Variants of a nanobody against a bacterial cupin

The target is a bacterial cupin, with the sequence: MGIEIKDFNNPDENISKFNNANVDVVKVGDQRMMRITAQPGWKWSNDVKPHVGTESCQTNHLGYIAEGTICVRMDDGTEATYTKGQAYSITPGHDAWVVGDETAVAIEFHGAWGE

The starting binder is a nanobody, numbered sequentially along its chain: QVQLQESGGGLVQAGGSLRLSCTTSGFTSNNILLSWFRQAPGEEREFVGAIMTKDGKTYYADSVKGRFTISRDNAKNTFYLQMNSLKTEDTAVYYCAALDLSRARGFEFLLDRYWGQGTQVTVSS

A model of the two together, with the target as the first chain:
Amino acid sequence: MGIEIKDFNNPDENISKFNNANVDVVKVGDQRMMRITAQPGWKWSNDVKPHVGTESCQTNHLGYIAEGTICVRMDDGTEATYTKGQAYSITPGHDAWVVGDETAVAIEFHGAWGE
Amino acid sequence: QVQLQESGGGLVQAGGSLRLSCTTSGFTSNNILLSWFRQAPGEEREFVGAIMTKDGKTYYADSVKGRFTISRDNAKNTFYLQMNSLKTEDTAVYYCAALDLSRARGFEFLLDRYWGQGTQVTVSS
Repeated sequence: MGIEIKDFNNPDENISKFNNANVDVVKVGDQRMMRITAQPGWKWSNDVKPHVGTESCQTNHLGYIAEGTICVRMDDGTEATYTKGQAYSITPGHDAWVVGDETAVAIEFHGAWGE
Repeated sequence: QVQLQESGGGLVQAGGSLRLSCTTSGFTSNNILLSWFRQAPGEEREFVGAIMTKDGKTYYADSVKGRFTISRDNAKNTFYLQMNSLKTEDTAVYYCAALDLSRARGFEFLLDRYWGQGTQVTVSS
């Protein structure tokens, strides 16, 4: 039996190189969990694309919006908006941005999704 | 273990051509983003181009479009950067990199990307 407790305010890793976004990573139960804090004006195609190079995001996301609102647009034009309390699953081929003037906070999980 | 090794760097005159190679090993997935980056002294590492192994789709930075081409030889586990019409601004250490897209999540790709050791390209005027 084991209990493992981690605090995103004392993360195992931090990614702060992006304009308008910060990522805190904890490792718990042999999995990564991330807290993504994205400021108003954040957009993947402006702020993340220069570090990756693909035309759109090609990673999988499984997560939950703790604060604020994010809009996601898939390469086929499908859009959805997620806000506080909603869980989401996003497959490769998308762009995303913070909606409005509120900072968005998401918790994302590394899991079986996309395997 | 995943390993990447660049080769083919060197000195070349402006307007000339050079082909870099990156030999890859240790991947268990067919869905890999294979990339070239470059870094000039005092600069941040800059994206140059990429190829997705699953469908062969390629991507290029605006500064190299039309001059650089990425290709693969699956039989040799090698991908290439063909650099034509070279400019002095292309002088940099060139790195190959790989990201397993079958397991990539959100921003974890920065933590899980594999890098080669780099090869110097110098373009003289």

Each effect reported here rests on a model's assessment of a predicted interface, so structures and outcomes alike are computed, not measured.

Design 1. We swap Glu108 to Thr in the binder's CDR3 loop, and in predicted binding the result is far superior to the start. The glutamate lies against the target's Arg32, Met34 and His110 and forms a salt bridge with that arginine. Threonine keeps only Met34, but the binder's Phe107 now reaches target Trp42 and His61, and its Phe109 reaches target Phe18. A shorter, neutral side chain may let the loop settle in a way that outweighs the lost salt bridge. This becomes our working design.

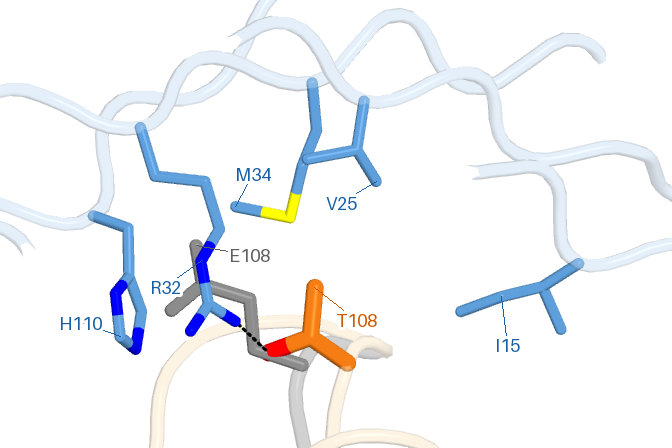
Glu108 to Thr, with the old side chain in gray, the new one in orange, and target residues including Arg32, Met34 and His110 in blue. Only one of the repeated predictions is pictured each time, with dashes for its possible hydrogen bonds; the text follows the consensus of the predictions, so the two can differ.

Design 2. When the binder takes on Phe107 to Leu, the predicted result is an improvement in binding. Both side chains touch the target's Val23 and Ile36, but leucine exchanges Trp42 and His61 for Phe18 and Val48. This largely hydrophobic pocket seems to accommodate a smaller aliphatic group more comfortably than a rigid ring. We carry Leu107 forward alongside Thr108.

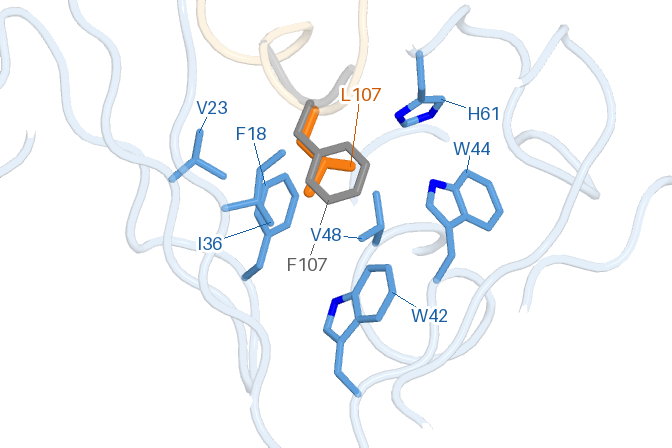
Phe107 to Leu, among target Phe18, Val23, Ile36, Trp42, Val48 and His61.

Design 3. Our model suggests that Gly106 to Gln greatly hinders recognition of the target. This CDR3 glycine uses its backbone to hydrogen bond with target Thr59 and with the backbone of Asn60. Glutamine meets the target's Trp44, Cys57 and His61, but those bonds disappear, probably because making room for a side chain displaces the binder's backbone. We keep glycine.

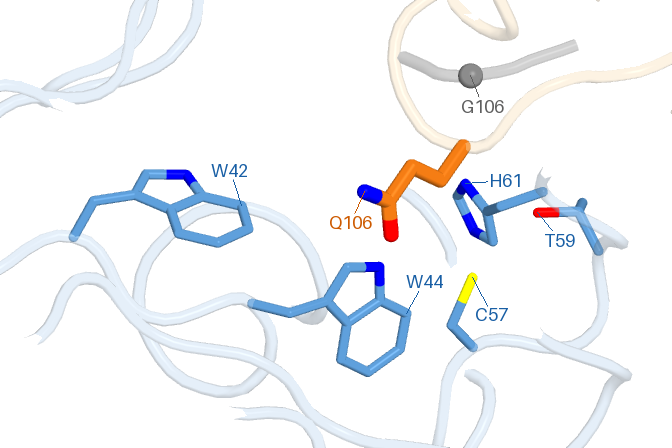
Gly106 to Gln near target Trp44, Cys57, Thr59 and His61, with the old binder laid onto the new pose.

Design 4. Leu33 to Ile, in CDR1, is expected to leave the binder holding the target less tightly. Leucine rests against Thr54 in a target loop, whereas isoleucine only grazes that residue and Val52. The two are equal in size, so shape is the likely cause: branching closer to the backbone may leave the contact poorly filled. Leucine stays.

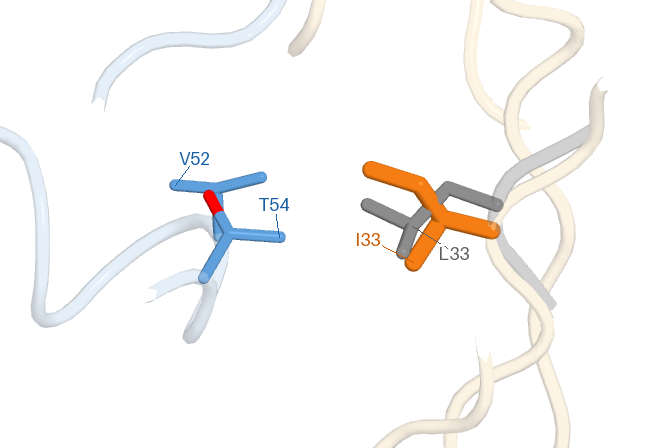
Leu33 to Ile, beside target Val52 and Thr54.

Design 5. With Thr58 to Ile in CDR2, predicted binding appears essentially unaffected. Neither side chain has a lasting contact with the target, which fits the indifference to a polar or hydrophobic group here. We do not carry the swap forward.

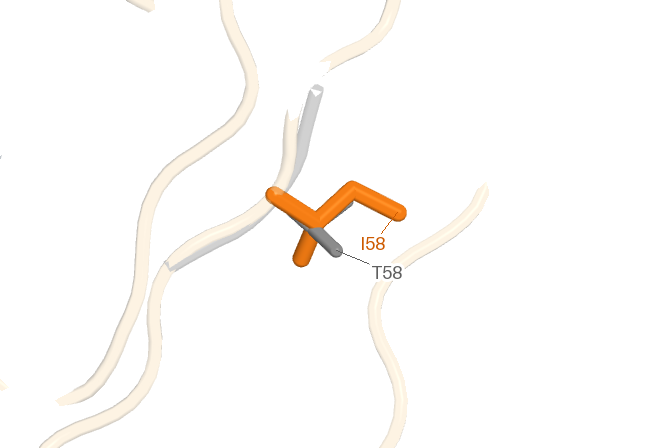
Thr58 to Ile, with no target residue close enough to be drawn.

Design 6. In modelled binding, Gly106 to Tyr makes the binder far inferior to the working design. The ring finds the target's Ile36, Trp42, Trp44, Cys57 and His61, yet the backbone bonds to Thr59 and Asn60 are lost again, and binder Arg105 also leaves target Asn60. New side chain contacts apparently cannot replace the close backbone pairing that glycine allows.

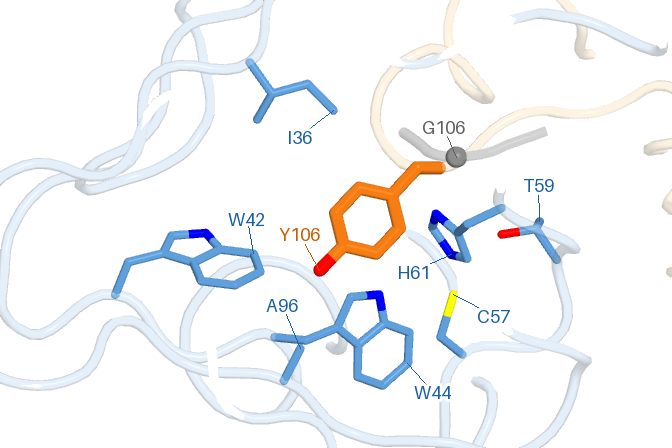
Gly106 to Tyr, among target Ile36, Trp42, Trp44, Cys57, Thr59 and His61.

Design 7. Were the binder to take on Asp112 to Tyr, the computed result would be a large loss of binding. This CDR3 aspartate forms a salt bridge with Arg32 on a target strand, which neutral tyrosine cannot do. Losing that charge pair is a plausible cause, but the model cannot place the variant reliably, so we cannot say what the tyrosine touches. We keep aspartate.

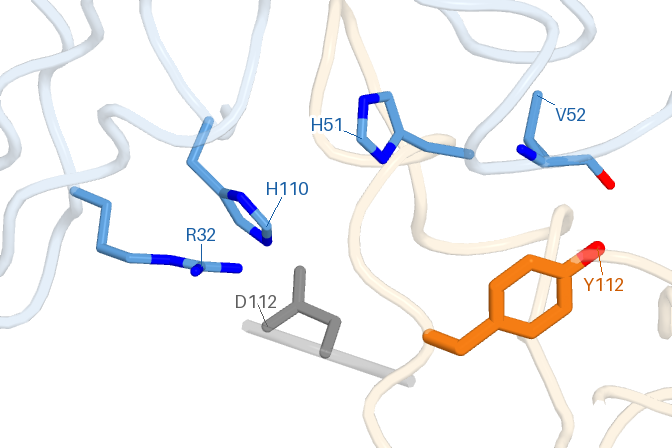
Asp112 to Tyr near target Arg32, His51, Val52 and His110, with the variant laid onto the earlier design's pose.

Design 8. The model predicts that Tyr59 to His, in CDR2, hinders recognition of the target. Tyrosine lies along the target's loop at Gly53, Thr54 and Glu55, while histidine reaches only Thr54. The smaller ring seems to cover too little of this stretch, and tyrosine stays.

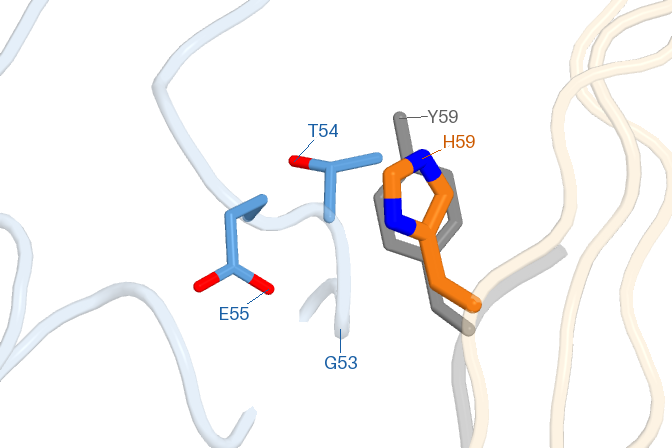
Tyr59 to His, alongside target Gly53, Thr54 and Glu55.

Design 9. Thr108 to Ala is predicted to leave the binder gripping the target more tightly. Alanine touches target Met34 just as threonine does, and the gains appear nearby: binder Leu110 recovers a contact with target Ile15 that is lost in design 1, and binder Leu111 reaches target Val25. From glutamate to threonine to alanine, each smaller and less polar residue fares better, perhaps by letting its neighbors fit more closely. Ala108 joins Leu107 in the working design.

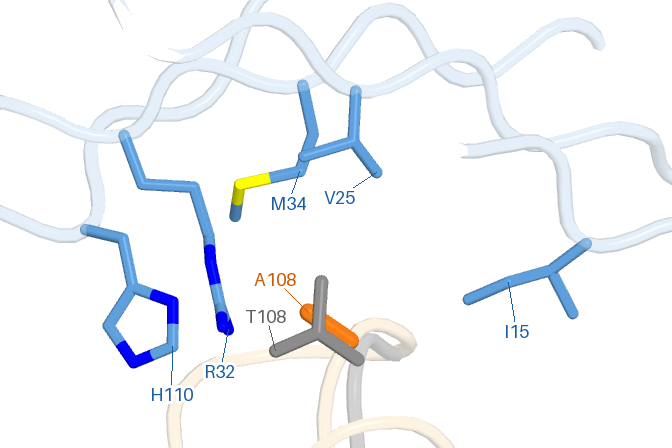
Thr108 to Ala, near target Ile15, Val25, Arg32 and Met34.

Design 10. In the presence of Phe109 to Glu in the binder's CDR3, computed binding appears sharply diminished. The phenylalanine sits against the target's Phe18 and its helical residues Val48 and Val52. Glutamate keeps only Val52 of these and adds target Thr59, while the contacts gained in design 9 disappear. A charged group is probably a poor partner for this hydrophobic patch, so we keep the ring.

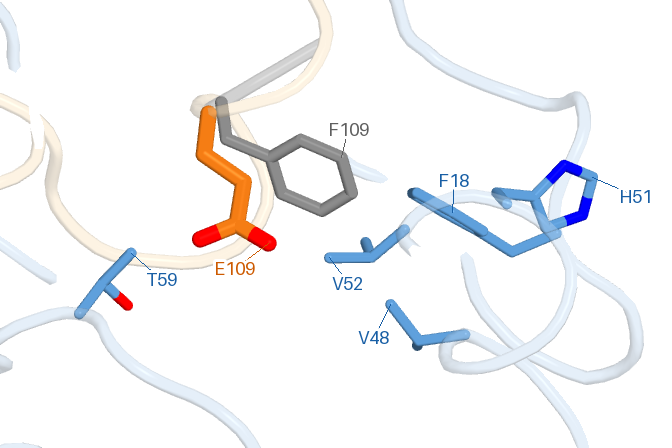
Phe109 to Glu, among target Phe18, Val48, Val52 and Thr59.

Design 11. As a predicted binder, the variant with Leu33 to His is far inferior to the working design. Histidine still touches target Thr54 and even adds hydrogen bonds to the backbone of Val52 and Gly53. Elsewhere, however, the binder's framework residue Phe37 loses target His51, and its Leu111 loses target Val25. The new bonds may come at the price of burying a polar ring and shifting the wider interface.

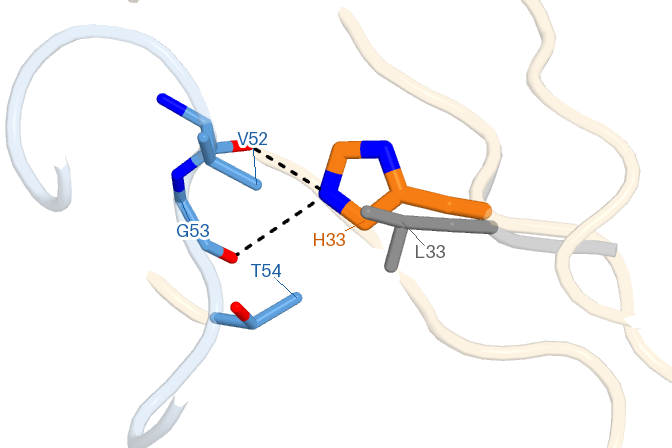
Leu33 to His, beside target Val52, Gly53 and Thr54.

Design 12. If the binder takes on Leu111 to Ile in CDR3, the expected result is a large loss of binding. Leucine spans Glu13, Ile15 and Val25 on the target's strands. Isoleucine keeps Val25 and picks up Met34 but leaves the other two, while binder Phe37 and Leu110 lose target His51 and Lys17, respectively. Moving the branch point seems enough to disturb how the loop sits, and leucine stays.

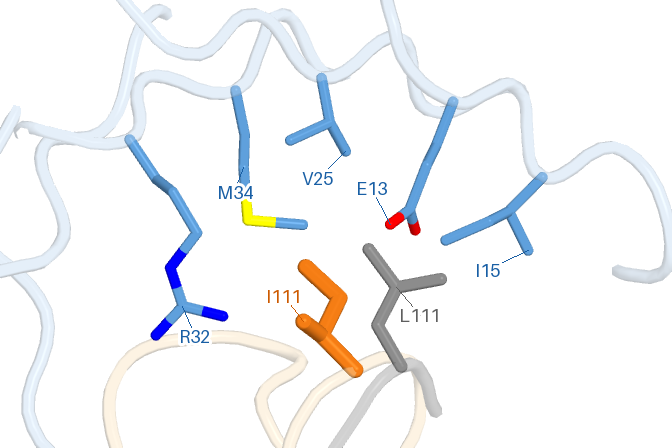
Leu111 to Ile, near target Glu13, Ile15, Val25 and Met34.

Design 13. Our model suggests that Leu110 to Phe, also in CDR3, hinders recognition of the target. Phenylalanine retains leucine's contacts with target Ile15, Lys17 and Phe18 and adds His51. The contacts alone do not explain the decline. We keep leucine.

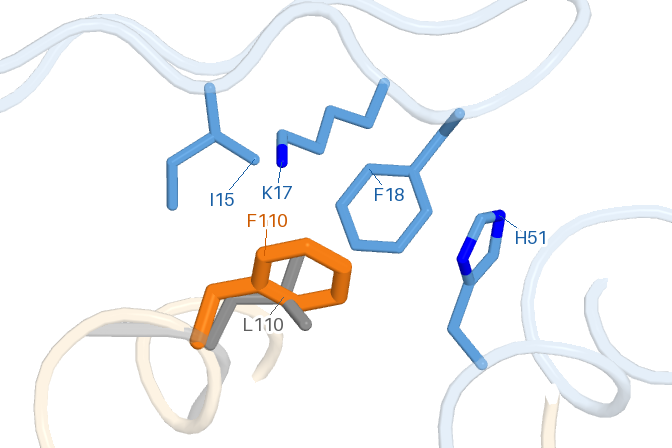
Leu110 to Phe, beside target Ile15, Lys17, Phe18 and His51.

Design 14. Gly106 to Gln, now in a binder carrying Ala108, is predicted to leave it holding the target much less tightly. This time glutamine lies against the target's own Glu108, and the backbone bonds to target Thr59 and Asn60 again vanish. The side chain lands differently than in design 3, so the shared loss of those bonds is the likelier explanation.

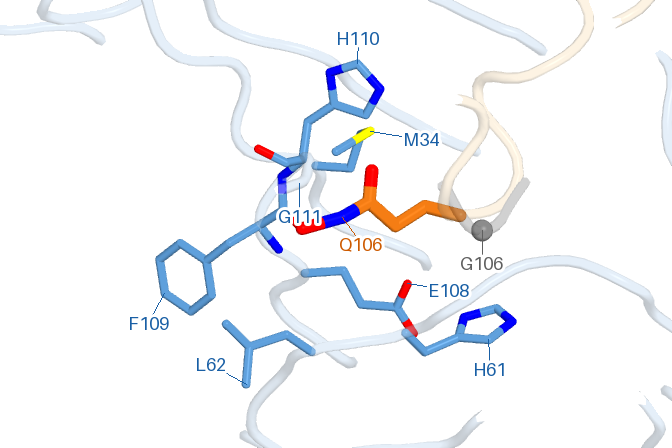
Gly106 to Gln, near the target's Met34, His61, Glu108 and His110.

Design 15. With the binder's Phe109 swapped to Asn, modelled binding appears greatly diminished. Asparagine gives up target Phe18, Val48 and Val52 and only brushes His110, while binder Leu110 comes away from target Ile15 and Lys17. Since asparagine is neutral, the trouble in design 10 probably goes beyond charge to the loss of a large hydrophobic surface.

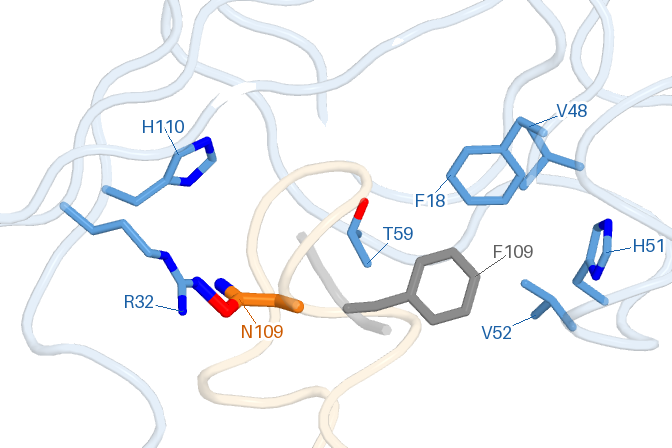
Phe109 to Asn, with target Phe18, Val48, Val52 and His110.

Design 16. In terms of predicted binding, Leu107 to Phe makes the binder far inferior to the working design. The restored ring keeps target Phe18, Val23 and Val48 and adds Ile36 and Trp42, but binder Arg103 loses its backbone hydrogen bond to target His110. This agrees with design 2, and suggests that the extra contacts reflect crowding. Leucine stays.

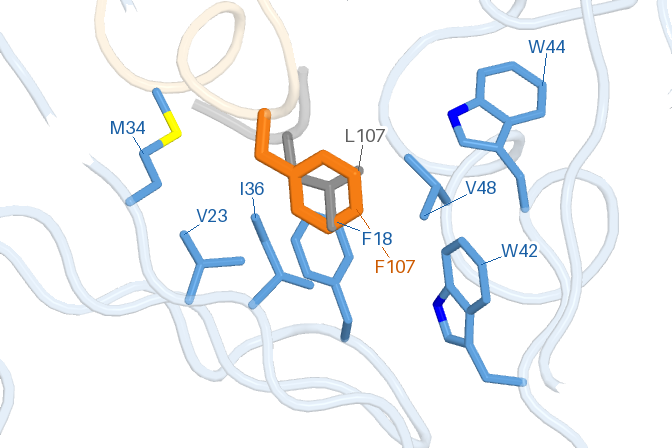
Leu107 to Phe, among target Phe18, Val23, Ile36, Trp42 and Val48.

Design 17. Were the binder to adopt Leu107 to Trp, the model predicts a large loss of binding. Tryptophan touches the same target residues as phenylalanine in design 16, and the binder's Arg103 loses the same bond. In addition, binder Ala108 and Leu110 part from target Met34 and Lys17, respectively. A bulky ring here seems to lever neighboring residues out of place.

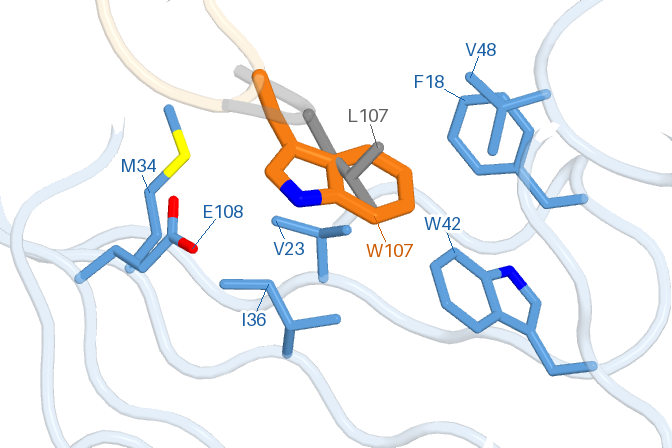
Leu107 to Trp, among target Phe18, Val23, Met34, Ile36, Trp42 and Val48.

Design 18. The prediction is that Leu111 to Phe hinders recognition of the target. The ring keeps target Glu13, Ile15 and Val25 and extends to Arg32 and Met34. Around it, backbone hydrogen bonds rearrange, binder Ala108 loses target Met34, and binder Leu107 trades target Val48 for Met34. The loop may be accommodating the larger residue at its neighbors' expense, and we keep leucine.

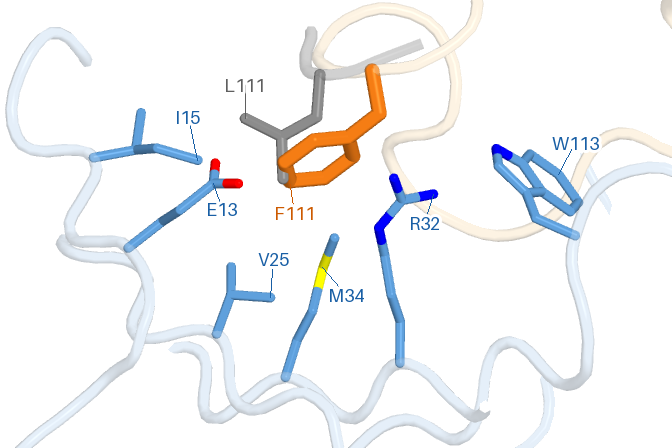
Leu111 to Phe, near target Glu13, Ile15, Val25, Arg32 and Met34.

Design 19. Phe109 to His is expected to leave the binder attached much less tightly. Histidine touches target Thr59 in place of Phe18, Val48 and Val52. Binder Leu110 loses target Ile15 and Lys17, and binder Arg113 comes close to the like charge of that lysine. A ring alone is apparently not enough: as with glutamate and asparagine, a polar group seems unable to hold this patch.

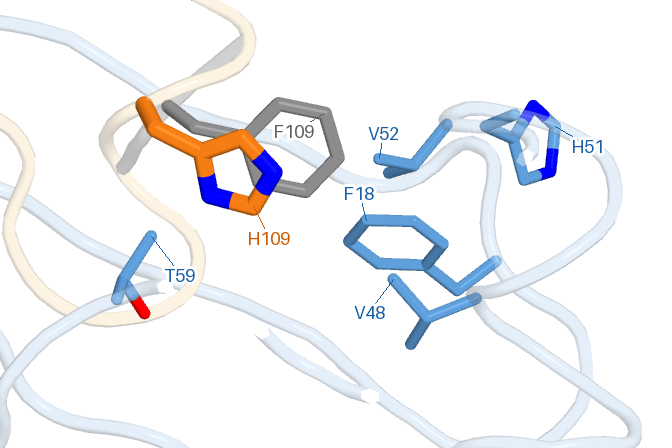
Phe109 to His, with target Phe18, Val48, Val52 and Thr59.

The best of the series is design 9, which differs from the start by Phe107 to Leu and Glu108 to Ala. It is predicted to bind far better than the start, and its interface is modelled with confidence.

Its sequence is: QVQLQESGGGLVQAGGSLRLSCTTSGFTSNNILLSWFRQAPGEEREFVGAIMTKDGKTYYADSVKGRFTISRDNAKNTFYLQMNSLKTEDTAVYYCAALDLSRARGLAFLLDRYWGQGTQVTVSS

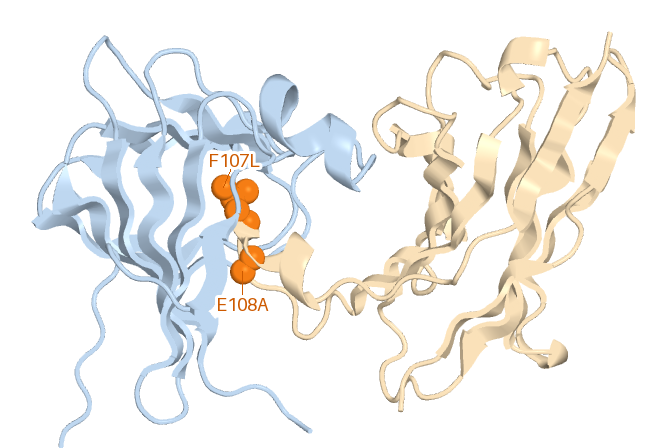
The whole final complex, with the target in pale blue, the binder in pale orange, and the changed side chains Leu107 and Ala108 as orange spheres.

So what does this target want from a binder? The predictions favor an interface carried mainly by CDR3 positions 106 to 112. They favor glycine at 106, whose backbone pairs with target Thr59 and Asn60, a medium aliphatic side chain at 107, and a small nonpolar one at 108. Position 109 does best with a hydrophobic ring against target Phe18, Val48 and Val52, positions 110 and 111 with leucines, and position 112 with aspartate facing target Arg32. Outside CDR3, the binder's Leu33 and Tyr59 are preferred against the target loop around Thr54, while binder position 58 tolerates the one swap tried.

The predictions argue against adding a side chain at binder position 106, placing aromatic rings at 107, 110 or 111, introducing polar groups at 33 or 109, shrinking the ring at 59, or treating isoleucine as equivalent to leucine at 33 or 111. They also caution against judging a contact by its type alone: the salt bridge from 112 appears worth keeping, whereas the one from 108 to the same arginine is dispensable. On this cupin, they favor side chains that let the whole loop fit over those that simply touch more of the target.